A phenylalanine on a helix, flanked by aliphatic and acidic side chains, marks the binding site on pyrroloquinoline quinone biosynthesis protein D from Sphingomonadales. The binder was an antibody Fv, numbered here sequentially along each chain. All structures and binding outcomes below were computed, and none was measured.

Target sequence: MTDALRKLDDTYSETAIDDEIVLMSLRSGDFFSLQGTARSIWLLIDGSRTRANIVAALAAEYGVEPGAIAPDLDAFVAELQGVGVLAGG

Starting design: VH: QVQLQQSGPELVKPGASVKMSCKASGYGARFSNIGWVKQRTGQGLEWIGEILPIKGNTYYNEKFKDKATLTADKSSNTAYMQLSSLTSEDSAVYFCARIGFGLYRPMDYWGQGTTVTVSS VL: DIELTQSPASLSASVGETVTITCRASGNIFGFLAWYQQKQGKSPQLLVYKASILADGVPSRFSGSGSGTQYSLKINSLQPEDFGSYYCQHYLSRQPPTFGGGTKLEIK

Co-folded model of the target and the binder:
Amino acid sequence: MTDALRKLDDTYSETAIDDEIVLMSLRSGDFFSLQGTARSIWLLIDGSRTRANIVAALAAEYGVEPGAIAPDLDAFVAELQGVGVLAGG
Amino acid sequence: QVQLQQSGPELVKPGASVKMSCKASGYGARFSNIGWVKQRTGQGLEWIGEILPIKGNTYYNEKFKDKATLTADKSSNTAYMQLSSLTSEDSAVYFCARIGFGLYRPMDYWGQGTTVTVSS
Amino acid sequence: DIELTQSPASLSASVGETVTITCRASGNIFGFLAWYQQKQGKSPQLLVYKASILADGVPSRFSGSGSGTQYSLKINSLQPEDFGSYYCQHYLSRQPPTFGGGTKLEIK
Repeated sequence: MTDALRKLDDTYSETAIDDEIVLMSLRSGDFFSLQGTARSIWLLIDGSRTRANIVAALAAEYGVEPGAIAPDLDAFVAELQGVGVLAGG
Repeated sequence: QVQLQQSGPELVKPGASVKMSCKASGYGARFSNIGWVKQRTGQGLEWIGEILPIKGNTYYNEKFKDKATLTADKSSNTAYMQLSSLTSEDSAVYFCARIGFGLYRPMDYWGQGTTVTVSS
Repeated sequence: DIELTQSPASLSASVGETVTITCRASGNIFGFLAWYQQKQGKSPQLLVYKASILADGVPSRFSGSGSGTQYSLKINSLQPEDFGSYYCQHYLSRQPPTFGGGTKLEIK
């Protein structure tokens, strides 16, 4: 879908260690630690889910209204786009 | 903005335990880890560990694994730290801080601190 | 564990001066470094994260720089409210996020 969030798989590598995902940007060499909510969001970005799909999934997982987590998702998506691992921006 | 309210000061005897709280509120507070930091009088900062209250995941500094126990109440978004087997070395101010959950995980909002005094 | 060494341990300066505080890591931390200000009797406050990104609400006279193992916090045109203690902290993945020993900044 054109509305689905899309990872740019050739721009990073990732390693799952316990309950953490470590991303390394292939462009900058920067490392990022994805834990907790950030890890959950990253795993939900599978190429088929829109922003709205991910908000709904997180809201269901955490037992909250979609509006409670939507701003946090948007801020994180903007960060991912800003470092070039997520399309768009 | 995120606000963190810590429980009041504690005066305790050696060998006892103490449990302190850190309630996080404000927009975006529910989905972030809460970190805990120790500062003894006139000394620097030591990271104790962190917890994600909505899921319960914990991460500890190995130095504090046998001293501190982190728990949380999801419904109130409150983190707790229990310190056990208290000695004079445990007298300190203990801060909680929100850790941003994004790519850049700084401690961007801090509680006011809980002073623990261990006295004979 | 990665250790952070701050220098100087203490520093005196006049209002209007420019000061620089340094933080050296025992291994590469890839820019995962934050700076905090702590005034006497208060909680730390975030100044800079990811080595060079200024936190919201922090005056532009503060700036961070560095890479690898060498990092600096610069305060241009020092103001009376800037005195206090400054701490660096690394938060590299898979390492305890340790703090530097601190720098006490006193205004002459």

That phenylalanine, target F76, lay against heavy F101 and L103 of CDR-H3. Heavy F31 in CDR-H1 packed around target T37, Y62 and I69, while the light chain reached the strands bearing target E20, F31 and F32. Each trial was compared with the best design so far, called the reference.

In trial 1, heavy F31W/N57K/F101S with light R94M was predicted to be neutral. Heavy W31 added a hydrogen bond to target D72, and heavy K57 a salt bridge to target D19. Heavy S101, however, gave up the ring's packing, and light M94 lost the salt bridges to target D18 and E20. Gains and losses may have cancelled, and the reference was unchanged.

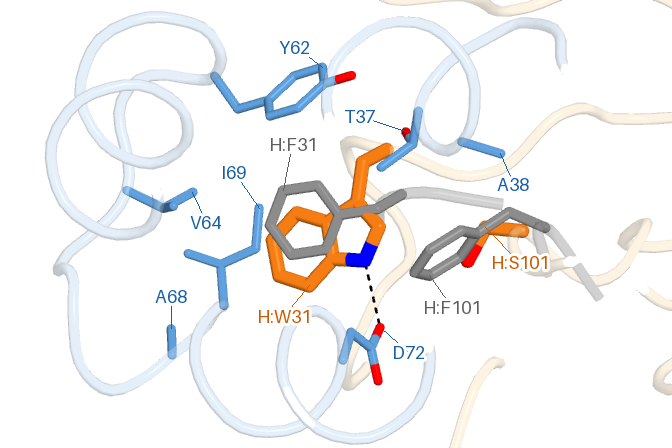
Heavy F31W/F101S near target T37, Y62 and D72, with old side chains gray, new ones orange and target residues blue. Dashes in these pictures mark polar contacts in a single prediction; some don't hold up in repeat predictions, and the text doesn't count them.

Trial 2, heavy L52I/L103F with light F30L, scored far below the reference. Heavy F103 kept the leucine's contacts and added target L34, but heavy I52 lost target G36 and light L30 lost target F31. The added bulk apparently did not compensate.

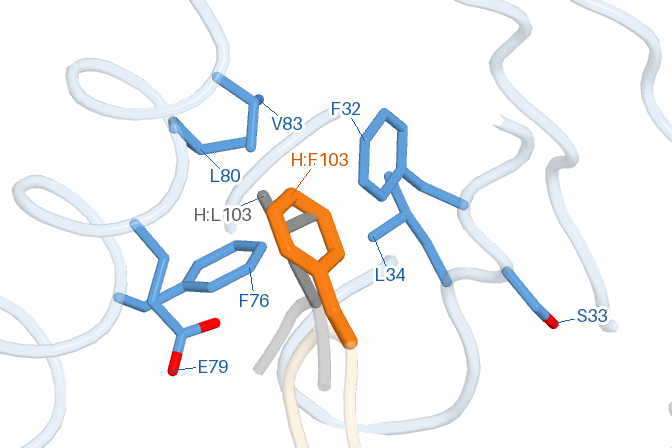
Heavy L103F among target F32, L34, F76 and L80.

With heavy G28S/N33P/R105P in trial 3, computed binding went down sharply. The old residues had at most grazed the target, so lost contacts explain little. Two prolines, which restrict the backbone, may have distorted CDR-H1 and CDR-H3.

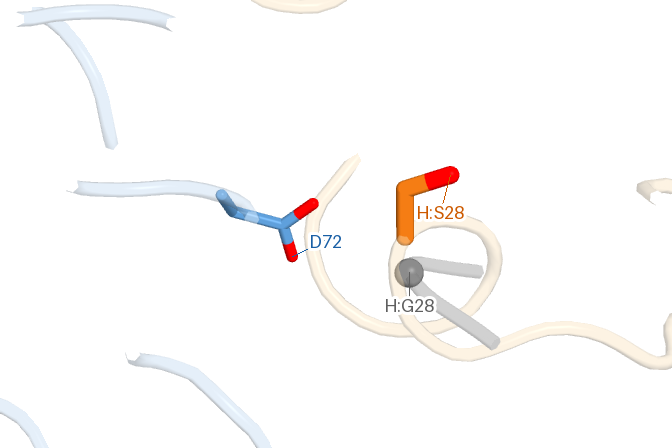
Heavy G28S beside target D72.

Heavy F31M/G102L, in trial 4, gave higher predicted affinity and became the reference. Heavy L102 packed on target F76 and E79, which glycine had only brushed. Flexible heavy M31 stayed against target T37, Y62 and I69, while its backbone hydrogen bond moved from target T37 to D72. The backbone of heavy R30 also bonded to that aspartate. Either replacement could have been responsible.

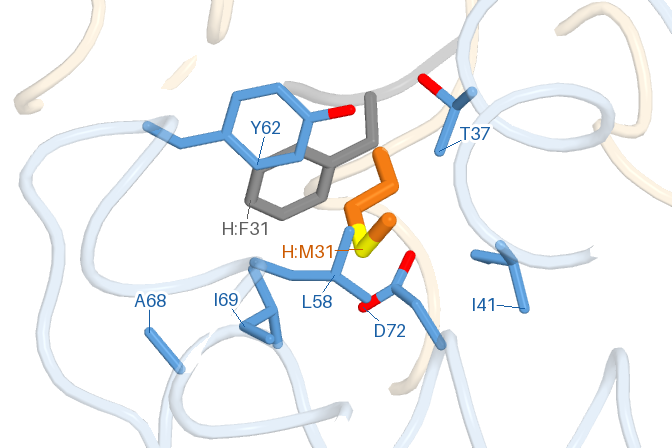
Heavy F31M among target T37, Y62, I69 and D72.

Trial 5 combined heavy L103P/R105K with light F32M and was predicted to be strongly deleterious. Heavy P103 lost target L34, F76, L80 and V83, along with the backbone hydrogen bond to target E79; proline has no amide hydrogen to donate. Light M32 withdrew from the strand phenylalanines. A new salt bridge from heavy K105 to target E79 was evidently too little in exchange.

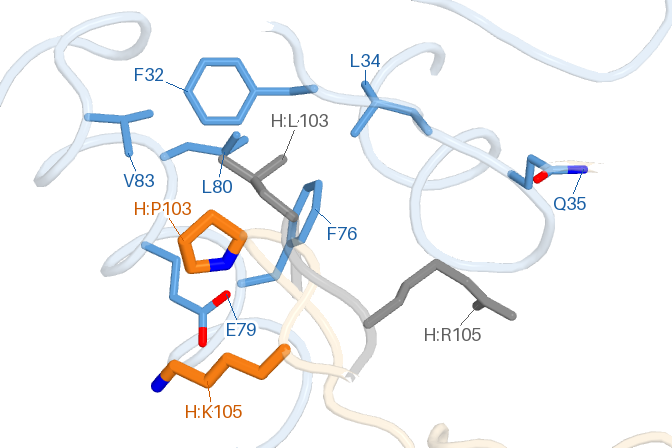
Heavy L103P/R105K near target F76, E79 and L80.

Predicted affinity was much lower for heavy G28K/M31W/K55W/L103F in trial 6. No reliable binding arrangement emerged, so new contacts could not be assigned. Every side chain grew, which may have crowded the interface, and heavy W55 lacked the charge that had paired with target E61.

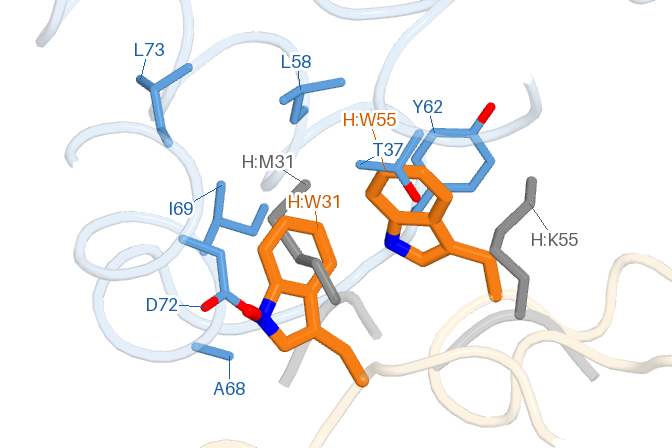
Heavy M31W/K55W near target T37, Y62 and I69.

In trial 7, heavy R30Y with light F32G/S93F scored below the reference. Heavy Y30 still packed on target A68 but lost the backbone bond to target D72. Light G32 had no ring to lay against target F31 and F32, and light F93 traded a hydrogen bond to target E20 for packing on target V22.

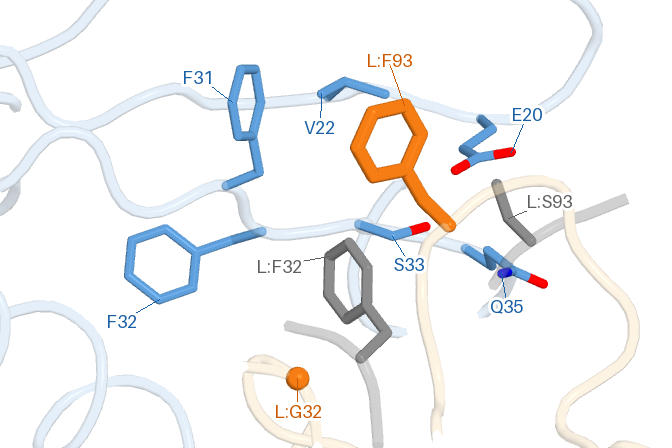
Light F32G/S93F near target E20, V22, F31 and F32.

Computed binding fell steeply in trial 8, with heavy M31F/F101W. Heavy W101 added target T37, A38 and I41 to its contacts. The backbone of heavy F31, however, bonded to target T37 again, and heavy positions 30 and 31 both lost their bonds to target D72. A shift of CDR-H1 may have outweighed the extra packing.

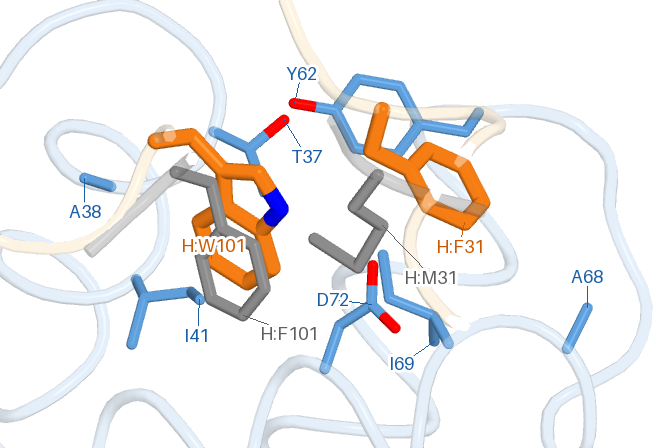
Heavy M31F/F101W near target T37, I41, Y62 and D72.

Heavy G28S/R30I was predicted to be deleterious in trial 9. Heavy S28 made only glancing contact, and heavy I30 packed on target V64 instead of A68. Both backbone bonds to target D72 disappeared, as did the salt bridge between heavy K55 and target E61.

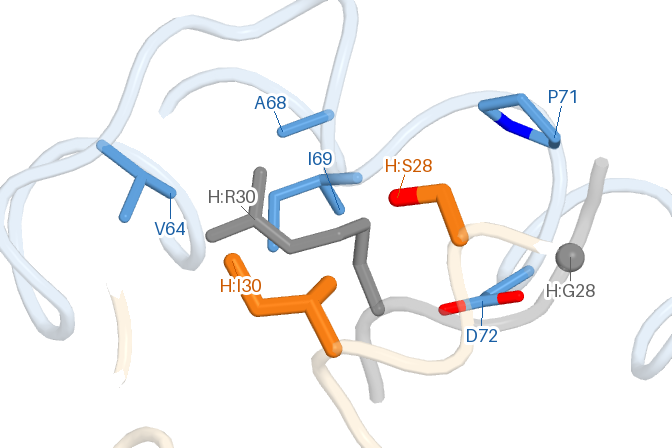
Heavy G28S/R30I near target V64, A68 and D72.

Trial 10, heavy G28S/R30I/M31F/L102G, scored above the reference and replaced it. Heavy I30 now packed on target A68, and both it and heavy F31 kept backbone bonds to target D72. Heavy G102 gave up the leucine's packing, while neighboring heavy F101 gained target T37 and I41. Because heavy positions 31 and 102 had reverted, this was simply the starting design plus heavy G28S/R30I. The contrast with trial 9 suggests that the pair's value depended on the surrounding residues.

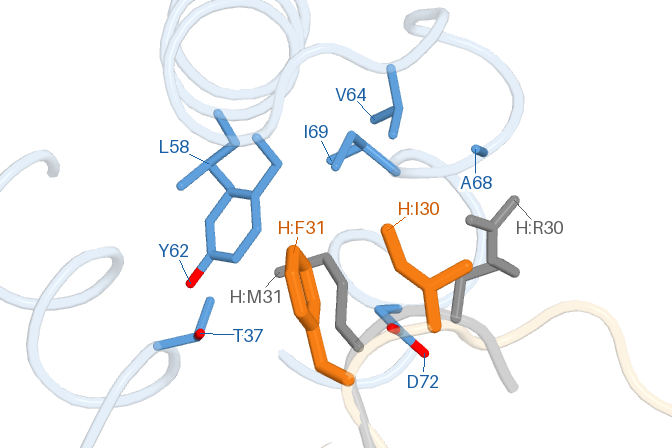
Heavy R30I/M31F near target Y62, A68, I69 and D72.

For heavy F101H with light K50M/R94F, in trial 11, predicted affinity was far lower. The smaller, more polar heavy H101 retained only target D72, and the CDR-H1 backbone bonds to that residue were lost. Light M50 could not hydrogen bond to the backbone of target F31, and light F94 exchanged a salt bridge with target D18 for additional nonpolar contact.

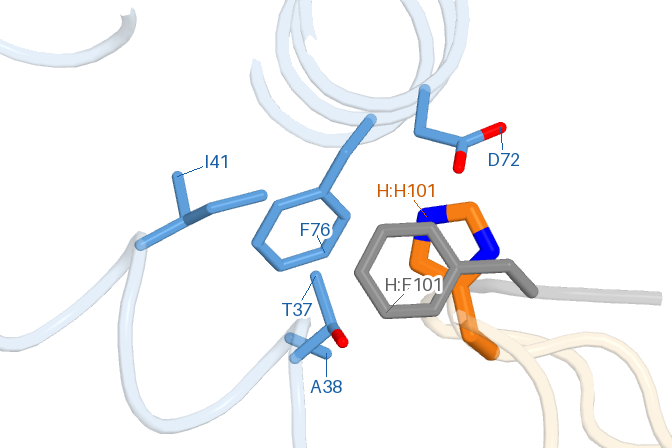
Heavy F101H near target T37, I41, D72 and F76.

Trial 12, heavy F31Y/F101R/L103V with light F30M, also scored far below the reference, and its placement on the target was uncertain. Plausibly, charged heavy R101 suited a largely nonpolar surface poorly, and shorter heavy V103 could not span the leucine's site.

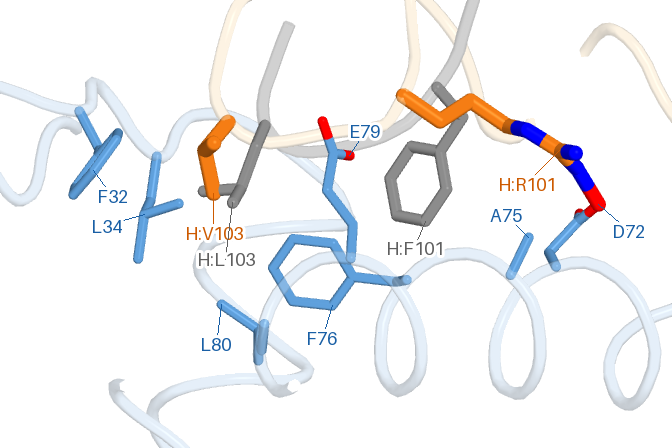
Heavy F101R/L103V near target D72, F76 and L80.

Computed binding went up in trial 13 with heavy F101W/R105W and light F32N, giving a new reference. Heavy W101 covered the same target residues as phenylalanine, with a broader ring. Heavy W105 packed on target S33 and Q35, where arginine had scarcely reached. Light N32 made no lasting contact, and light R94 lost its salt bridge to target D18. The tryptophans probably compensated, although neither was tested alone. Unlike in trial 8, heavy W101 had glycine rather than leucine beside it, one of several differences that might have mattered.

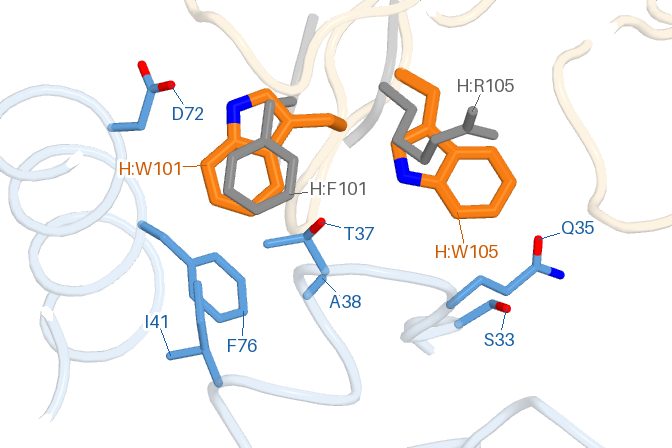
Heavy F101W/R105W near target S33, Q35, I41 and F76.

In trial 14, heavy I30Q/F31W/K55M was predicted to be highly deleterious. Heavy Q30 lost its packing on target A68 and its backbone bond to target D72, and heavy M55 left target Y62. Heavy W31 gained packing and a hydrogen bond to target D72, apparently without offsetting those losses.

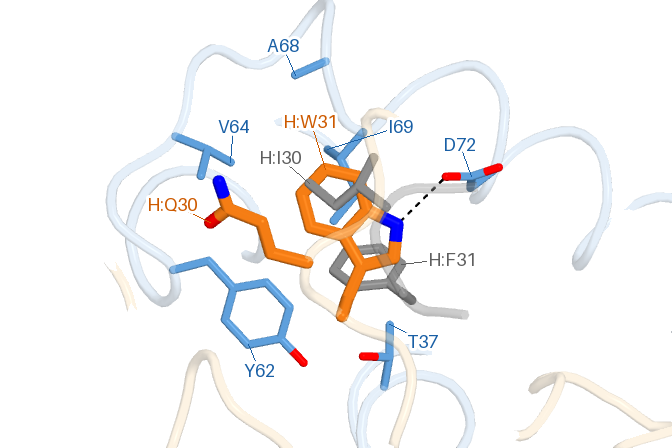
Heavy I30Q/F31W near target Y62, V64, A68 and D72.

Predicted affinity was much lower in trial 15, with heavy F31L/W101Y/L103K/Y104H. The model found no dependable placement. Several packing residues changed at once, and a lysine charge at the greasy site of heavy L103 was one likely liability.

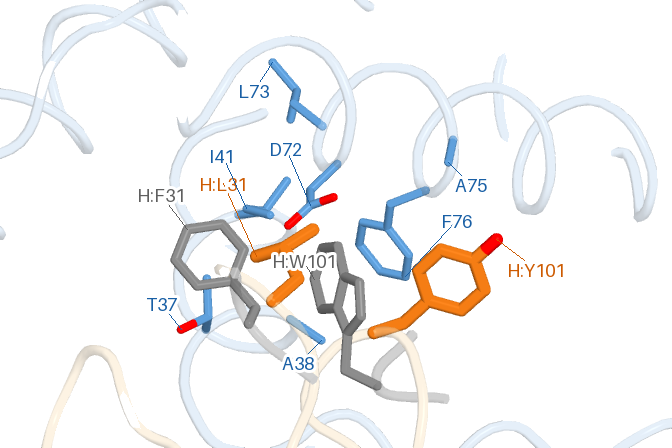
Heavy F31L/W101Y near target T37, I41, D72 and F76.

The best design was therefore that of trial 13, carrying heavy G28S/R30I/F101W/R105W and light F32N. It scored far above the starting design, and its interface was predicted with confidence.

Final design: VH: QVQLQQSGPELVKPGASVKMSCKASGYSAIFSNIGWVKQRTGQGLEWIGEILPIKGNTYYNEKFKDKATLTADKSSNTAYMQLSSLTSEDSAVYFCARIGWGLYWPMDYWGQGTTVTVSS VL: DIELTQSPASLSASVGETVTITCRASGNIFGNLAWYQQKQGKSPQLLVYKASILADGVPSRFSGSGSGTQYSLKINSLQPEDFGSYYCQHYLSRQPPTFGGGTKLEIK

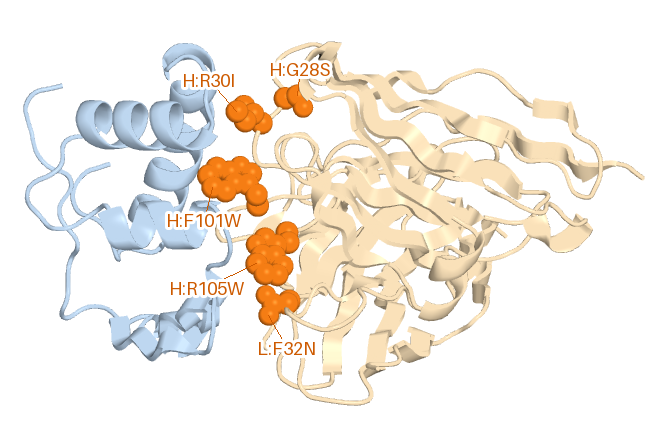
The final complex, with the target pale blue, the binder pale orange and side chains that differ from the start as orange spheres.

The predictions favor a binder that covers the target's helical surface with nonpolar CDR-H3 side chains. Heavy 103 is best left as leucine, against target F32, F76, L80 and V83, with its backbone bonded to target E79. Every design that replaced it scored far lower, though always with other changes present. Heavy Y104 adjoins it, and in the best combination tryptophans at heavy 101 and 105 cover target T37, I41 and F76, and target S33 and Q35, respectively.

In CDR-H1, the favored arrangement places heavy I30 on target A68 and heavy F31 against target Y62 and I69, with a backbone bond to target D72. The light chain supplies F30 against target F31, and polar K50, S93 and R94 for the strand backbone and nearby acidic residues. The predictions argue against prolines in the heavy loops, charge at the main packing positions, and added bulk that comes at the cost of existing hydrogen bonds.